The target is a DUF5615 family PIN-like protein from the Terrabacteria group, with the sequence: MLRLLSDENFNGDIVRGLFLRQPDLDLVRVQDVGLRKVDDQAILDWAANNERILLTHDRATMPDFAYERLARGEQMAGLFVVNDRMPVRQVIDELLLLIDCSEQPEWKGVVLYLPL

The starting design is a 93-residue minibinder: QRRRYYFYRTALLQFKVLLRKALKDSGFDSENFREIVEEVVRRFEKFAEDDDDDDDVYEFLEEALKKVLAVSGKDTDSIEDFLRFFRRVFRRQ

Structure prediction before any mutation:
Amino acid sequence: MLRLLSDENFNGDIVRGLFLRQPDLDLVRVQDVGLRKVDDQAILDWAANNERILLTHDRATMPDFAYERLARGEQMAGLFVVNDRMPVRQVIDELLLLIDCSEQPEWKGVVLYLPL
Amino acid sequence: QRRRYYFYRTALLQFKVLLRKALKDSGFDSENFREIVEEVVRRFEKFAEDDDDDDDVYEFLEEALKKVLAVSGKDTDSIEDFLRFFRRVFRRQ
Repeated sequence: MLRLLSDENFNGDIVRGLFLRQPDLDLVRVQDVGLRKVDDQAILDWAANNERILLTHDRATMPDFAYERLARGEQMAGLFVVNDRMPVRQVIDELLLLIDCSEQPEWKGVVLYLPL
Repeated sequence: QRRRYYFYRTALLQFKVLLRKALKDSGFDSENFREIVEEVVRRFEKFAEDDDDDDDVYEFLEEALKKVLAVSGKDTDSIEDFLRFFRRVFRRQ
């Protein structure tokens, strides 16, 4: 089971659809853990400290912050960058594939782009 | 160099996820399942040691899989059906 964190602007329909298909999903939202309106670097730091893979639609800046973090030798549990133009059903299918066919430690230091 | 390392690592992991799914759906037995994945990983690690910027990682992984499956003793029709399915899924980017 992957441990996920969705950022504030991550599509709520994806999150709801994931929980409908997998009610025991281990996903928390940044807004639910007191991280509303926090900058990207603080979100990445929290995700790393809590061993959660970050889900984001922000392909413009979040990957660069993640790679800068890795260049400094800092840990990252993983970053999934989901194209915001993907059909919601396709995102849900691909995320469930990742949940079912991978293990949490494999994603350490990895930036993955969806669609796969 | 570090960026390329992370890219190769990501590509390998994406490949492993898709391969695990395809093998589960194809009904390959569990003993060969792990062996296939491990052998493809070994071949990729040697590929990644070469500092060749022009190589197509996805093409390499697909060809390595074909070679590993060919010596696995699996039926040729089953291998061909699996590769057709895998190409459809793995290259949908």

The site on the target combines helical residues (including Y67, L70, A71, L97, L98, C101, E106 and W107), a strand running from V110 to L112, and loop residues such as K108 and L116. The binder lays its first helix across this largely nonpolar surface. All structures and binding effects described here are computed rather than measured. Each variant is compared with the parent, the best design up to that point.

The first variant combines R2Q, Q14L and R20P in helix 1. In the parent, R2 rests on target A71 and Q14 on target L112 and L116, while R20 forms a salt bridge with target E106 and both packs against C101 and hydrogen-bonds to its backbone. Against the parent, the variant is predicted to lose on binding. Q2 finds the backbone of target L70, but L14 keeps only L112 and P20 makes no lasting contact. Proline removes the arginine's polar interactions and tends to disrupt helices, making it a reasonable, though unproven, suspect.

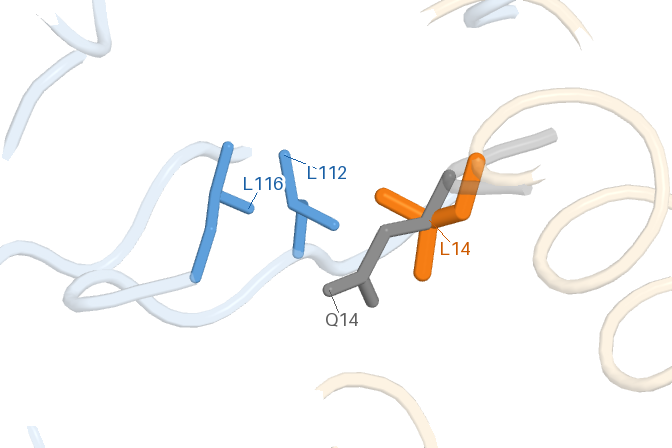
Q14L beside target L112 and L116, with the old side chain in gray, the new one in orange and target residues in blue. In every panel, a dashed line is a polar contact in that particular model; only those that persist from model to model count as bonds in the text.

V17A shortens a binder side chain that sits among target L97, L98, C101 and W107. Predicted affinity declines steeply, and the binder can no longer be placed reliably on the target. Alanine is probably too small to fill this hydrophobic hollow.

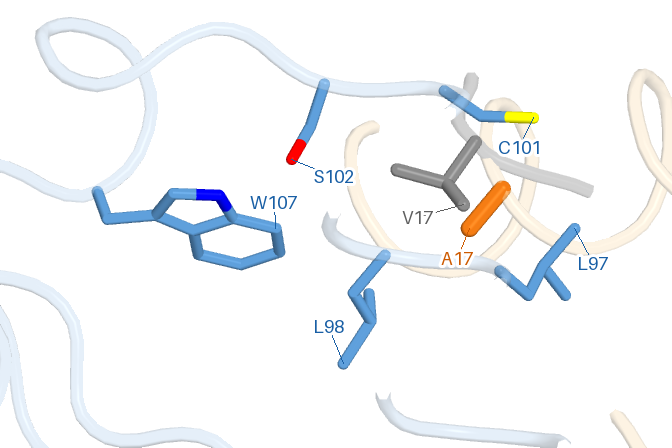
V17A among target L97, L98, C101 and W107.

L13W, R20W and K21M come together. Binder L13 lies against target E106, W107 and V110, R20 links C101 and E106, and K21 leans on L97 and C101. With these mutations in place, the binder is expected to bind far worse. No dependable complex emerges. The tryptophans may crowd the interface, and the arginine's charge is gone, but the effects cannot be separated.

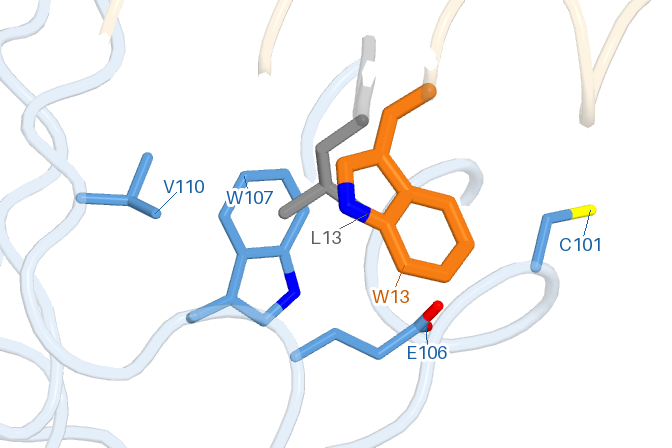
L13W near target E106, W107 and V110, with the variant laid onto the parent's pose.

L13M alters only the binder leucine that meets target E106, W107 and V110. Relative to the parent, predicted binding improves. M13 keeps the same partners, while binder V17 loses touch with target C101, so no new contact accounts for the gain. Methionine's unbranched, flexible chain may simply fit the space more comfortably. This variant becomes the parent.

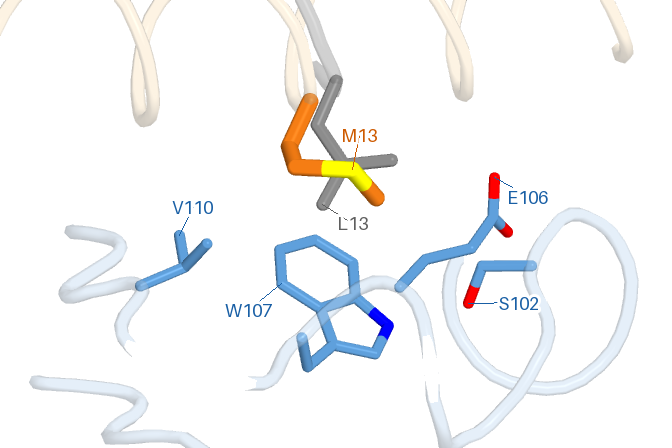
L13M beside target E106, W107 and V110.

R43T changes a residue in binder helix 2 that has no regular partner on the target. The variant is predicted to bind less well than its parent. T43 is also out of contact, so the interface offers no explanation. Threonine's weaker preference for helices is one possible cause.

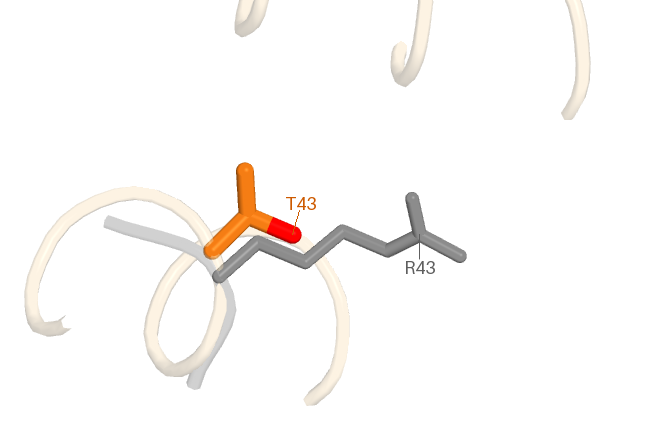
R43T, with no target residue close enough to be drawn.

The next variant carries R9Q, T10A and L12A. Binder R9 hydrogen-bonds to the backbone of target K108 and lies on V110, T10 hydrogen-bonds to the backbone of V111 and lies on L112, and L12 makes no sustained contact. Predicted affinity falls below the parent's. Q9 retains V110 and A10 just grazes the strand, but both hydrogen bonds disappear, and binder M13 leaves V110. These losses may outweigh a new salt bridge from binder R3 to target D64 and the return of V17 to C101, though no single mutation can be blamed.

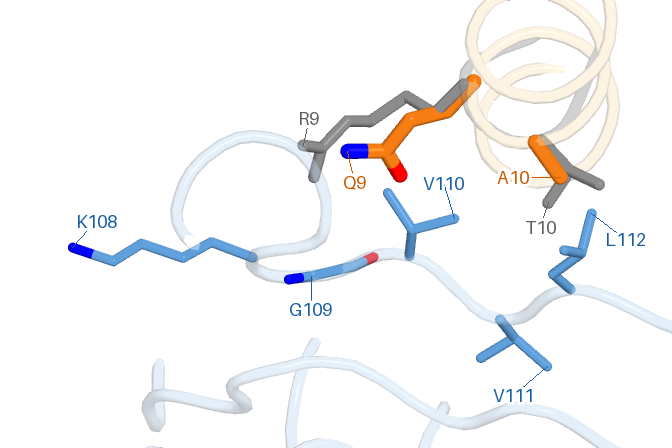
R9Q and T10A along target K108 to L112.

R20H replaces the binder arginine that engages the backbone of target C101 and the charge of E106. With histidine here, the binder is expected to bind much worse. H20 still packs on C101 but makes neither polar interaction. The whole binder shifts, and its R9 lets go of the target K108 backbone. Shorter and mostly uncharged, histidine seems unable to anchor the helix as arginine does.

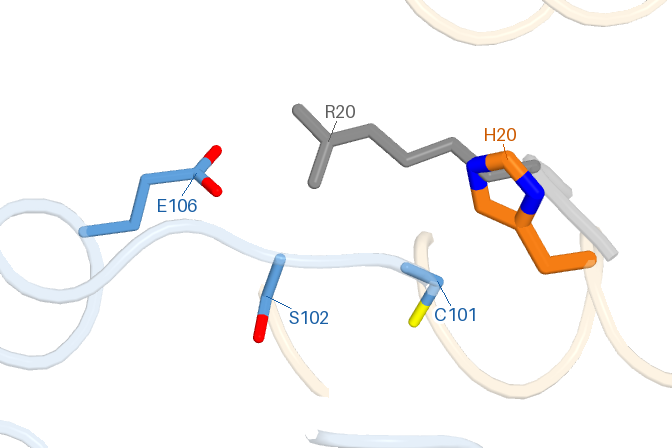
R20H near target C101, S102 and E106.

R92E reverses the charge of a binder loop residue that only brushes target L116. Predicted binding deteriorates relative to the parent. E92 has no persistent contact, although binder K24 gains a salt bridge with target D100. A negative charge may be unwelcome here, but the contacts do not show why.

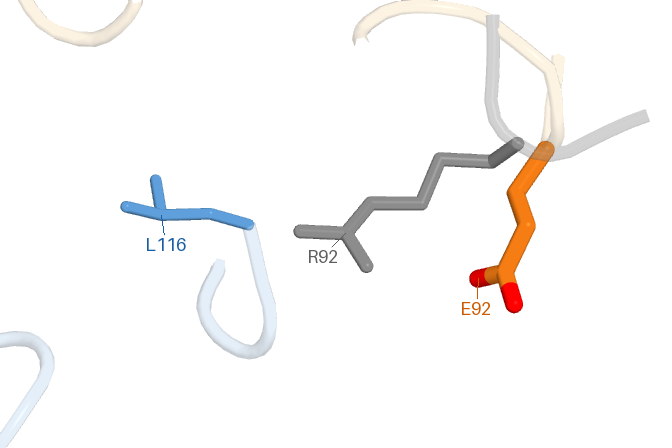
R92E near target L116.

R2G removes a binder side chain that now only grazes target A71. The variant roughly ties with the parent on predicted binding. G2 loses that marginal contact, which apparently contributes little. The parent is kept.

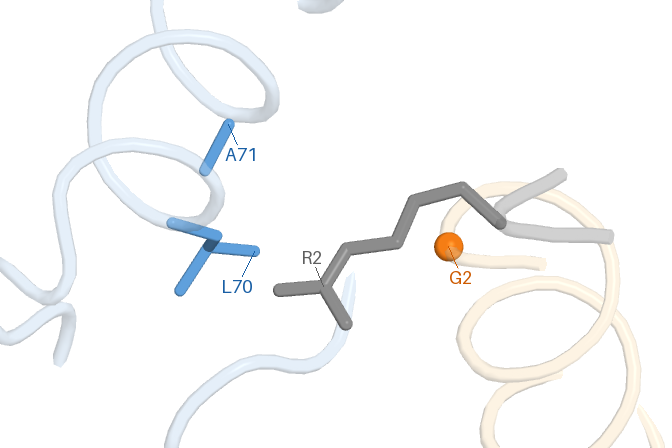
R2G near target L70 and A71.

R20W, K24R and R92V are tested together. Binder R20 holds target C101 and E106, K24 hydrogen-bonds to the backbone of D100, and R92 skims L116. Predicted affinity drops sharply. W20 spreads over target L97, D100 and C101, R24 forms a salt bridge with D100, and V92 stays clear of the target. Binder Y6 also trades target Y67 for G109. As with R20H, the polar bonds at position 20 are lost, and the added packing does not seem to compensate, although the other mutations may share responsibility.

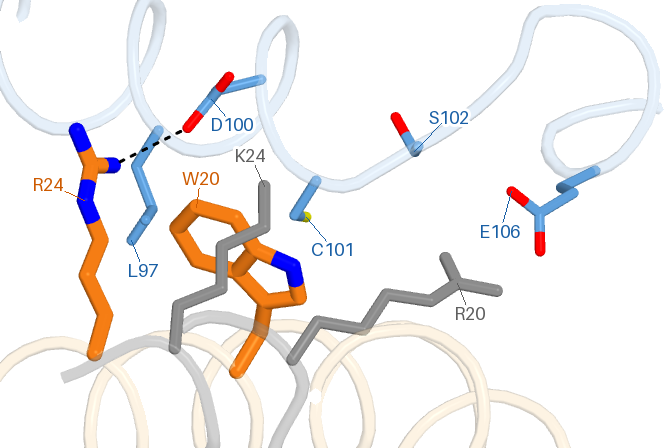
R20W and K24R beside target L97, D100, C101 and E106.

M13A, K16Y and V17I alter the middle of helix 1. M13 lies on target E106, W107 and V110, K16 pairs with the charge of E106, and V17 contacts L97, L98 and W107. So mutated, the binder is predicted to bind far more weakly, and its position on the target becomes uncertain. A gap at 13, a missing salt bridge at 16 or crowding at 17 could each contribute.

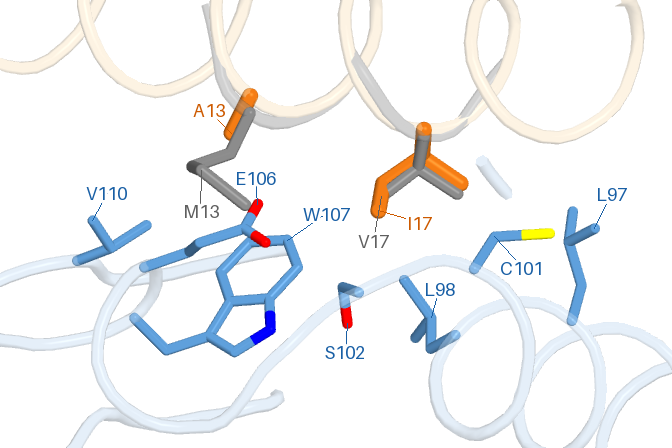
V17I and M13A near target L97, L98, C101, E106, W107 and V110.

R92P returns to the binder loop residue at the fringe of target L116. Predicted binding persists essentially unchanged. P92 touches L116 just as lightly, suggesting that the arginine itself is dispensable. The parent stays.

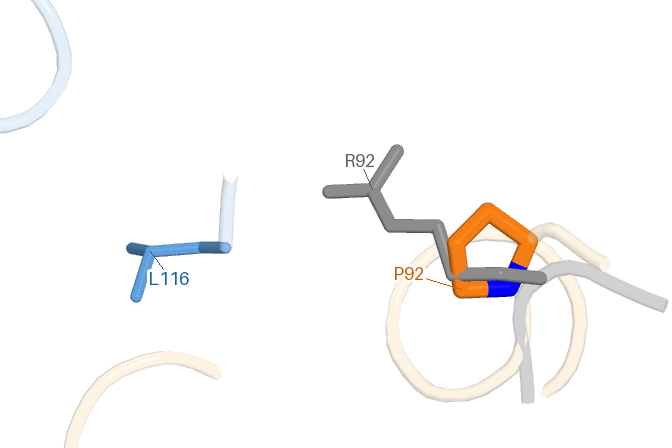
R92P near target L116.

M13K puts a charge on the binder position facing target E106, W107 and V110. Against the parent, it loses heavily on computed binding, and no convincing bound arrangement is found. Lysine resembles methionine in shape and might seem a good partner for E106, but burying its charge against W107 and V110 is probably too costly.

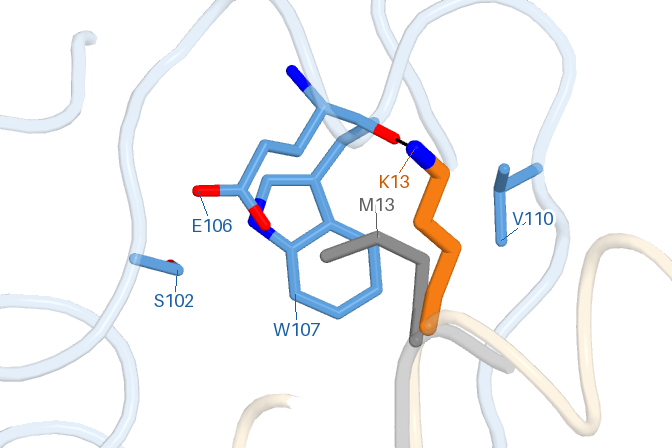
M13K beside target E106, W107 and V110.

Another variant combines T10A, L18F and E35A. Binder T10 bonds to the backbone of target V111 and rests on L112, whereas L18 in helix 1 and E35 in helix 2 have no stable target contacts. Predicted affinity improves over the parent's. F18 now reaches target L97 and L116, A10 only skims the strand, and A35 remains away from the target. Binder V17 exchanges target W107 for C101, and M13 leaves V110. The larger aromatic side chain at 18 offers an attractive explanation, since it covers additional hydrophobic surface, but it is not tested alone. T10A also appeared with R9Q and L12A in a variant predicted to be weaker, so its own effect is unresolved. All three mutations pass into the new parent.

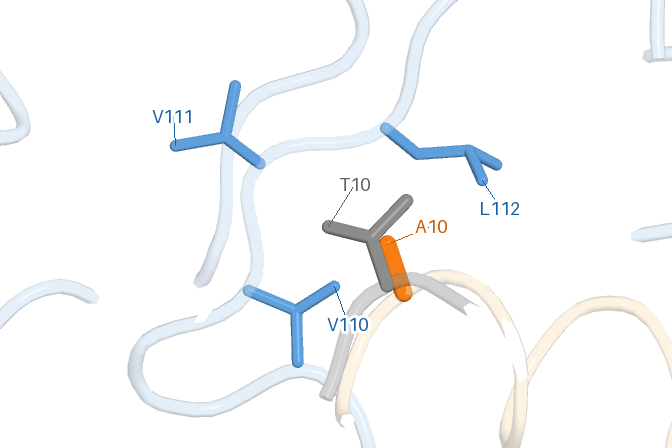
T10A beside target V110, V111 and L112.

F7E, E45R and V89Y affect binder helices 1, 2 and 4, at positions without consistent target contact. With them in place, the binder is predicted to bind worse. None of the new residues engages the target, and binder M13 even regains target V110. The contacts leave the decline unexplained, and an effect on the binder's own fold is possible.

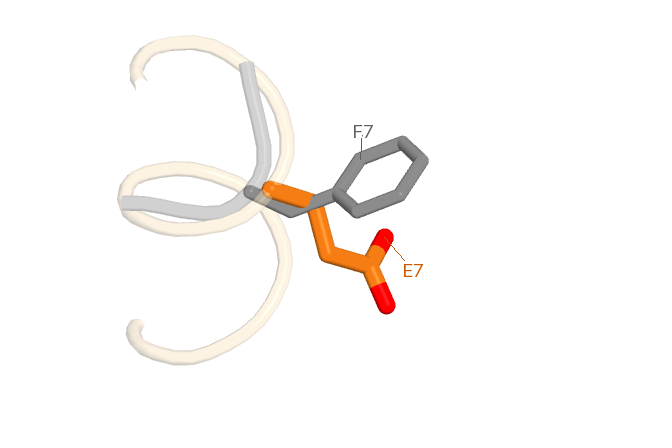
F7E, with no target residue near enough to be shown.

R92H changes the binder loop arginine, which in this parent has no steady hold on the target. Predicted binding remains about the same. H92 is equally detached, while binder M13 picks up target V110 and Q14 releases L116. Position 92 again appears tolerant of a neutral residue, and the parent is retained.

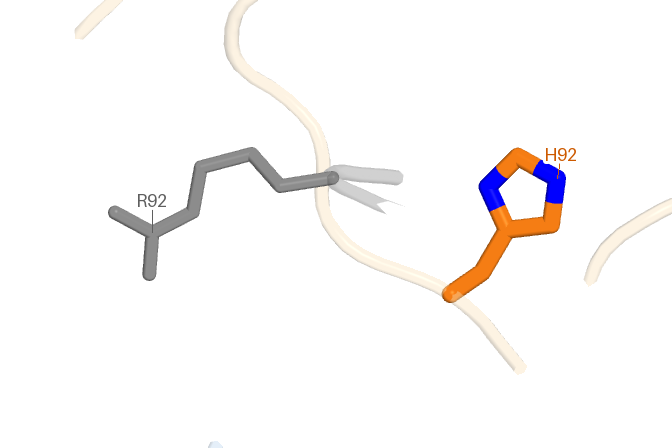
R92H, with the parent laid onto the variant's pose and no target residue close enough to be drawn.

Y6G, R9W and M13Y run along one face of helix 1. Y6 packs against target Y67 and L70, R9 engages the K108 backbone and V110, and M13 lies on E106 and W107. The variant falls far behind the parent on modelled binding, and it yields no trustworthy pose. Glycine strips away packing and may loosen the helix, while the aromatic rings may be too bulky for their positions. Their separate contributions are unknown.

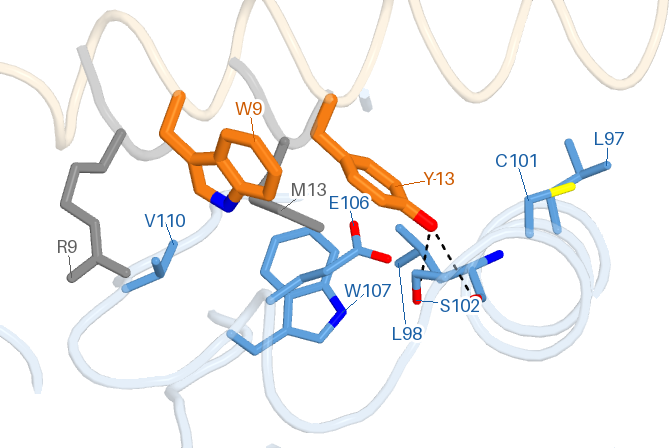
M13Y and R9W, with nearby target residues including E106, W107 and V110.

Y6V changes only the binder tyrosine that covers target Y67 and L70. Predicted affinity declines from the parent's. V6 keeps Y67 and touches target V111, but loses L70. The short, branched side chain probably cannot span the patch as the ring does.

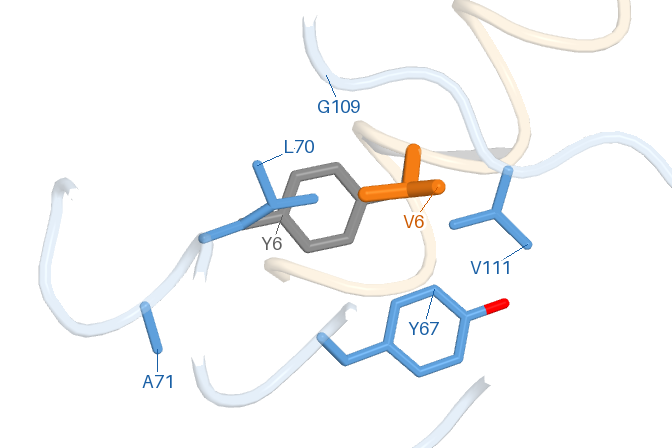
Y6V near target Y67, L70 and V111.

The best design overall carries T10A, L13M, L18F and E35A. It is predicted to bind far better than the starting design, and its interface is modelled with confidence. Its sequence is: QRRRYYFYRAALMQFKVFLRKALKDSGFDSENFRAIVEEVVRRFEKFAEDDDDDDDVYEFLEEALKKVLAVSGKDTDSIEDFLRFFRRVFRRQ

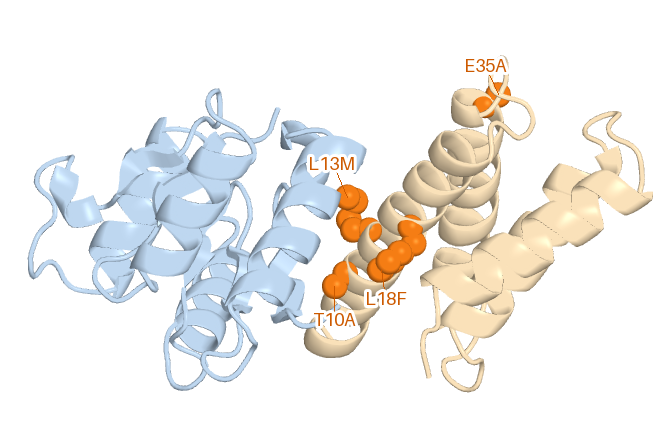
The final complex, with the target in pale blue, the binder in pale orange and the side chains that differ from the start as orange spheres.

For this target, the predictions favor a single helix presenting a closely fitted hydrophobic face with polar anchors along its edge. Binder position 13 does best with methionine against target E106 and W107, and position 17 with valine against L97, L98 and C101. Tyrosine at 6 covers target Y67 and L70, and phenylalanine at 18, though favored only as part of a combination, extends the packing to L97 and L116. Arginine at 20 is the best-supported polar anchor, joining the target's C101 backbone to E106. The best design also retains R9 at the target's K108 backbone, K16 at E106, K21 on L97 and C101, and K24 at the D100 backbone, none of them tested singly.

The predictions argue against shrinking positions 6 or 17, placing lysine at 13, or replacing R20. Large aromatics at 13 are also suspect, although they appear only alongside other mutations. Positions 2 and 92 allow more freedom, apart from glutamate at 92, but the modelled cost of R43T shows that a residue without target contacts is not necessarily free to change.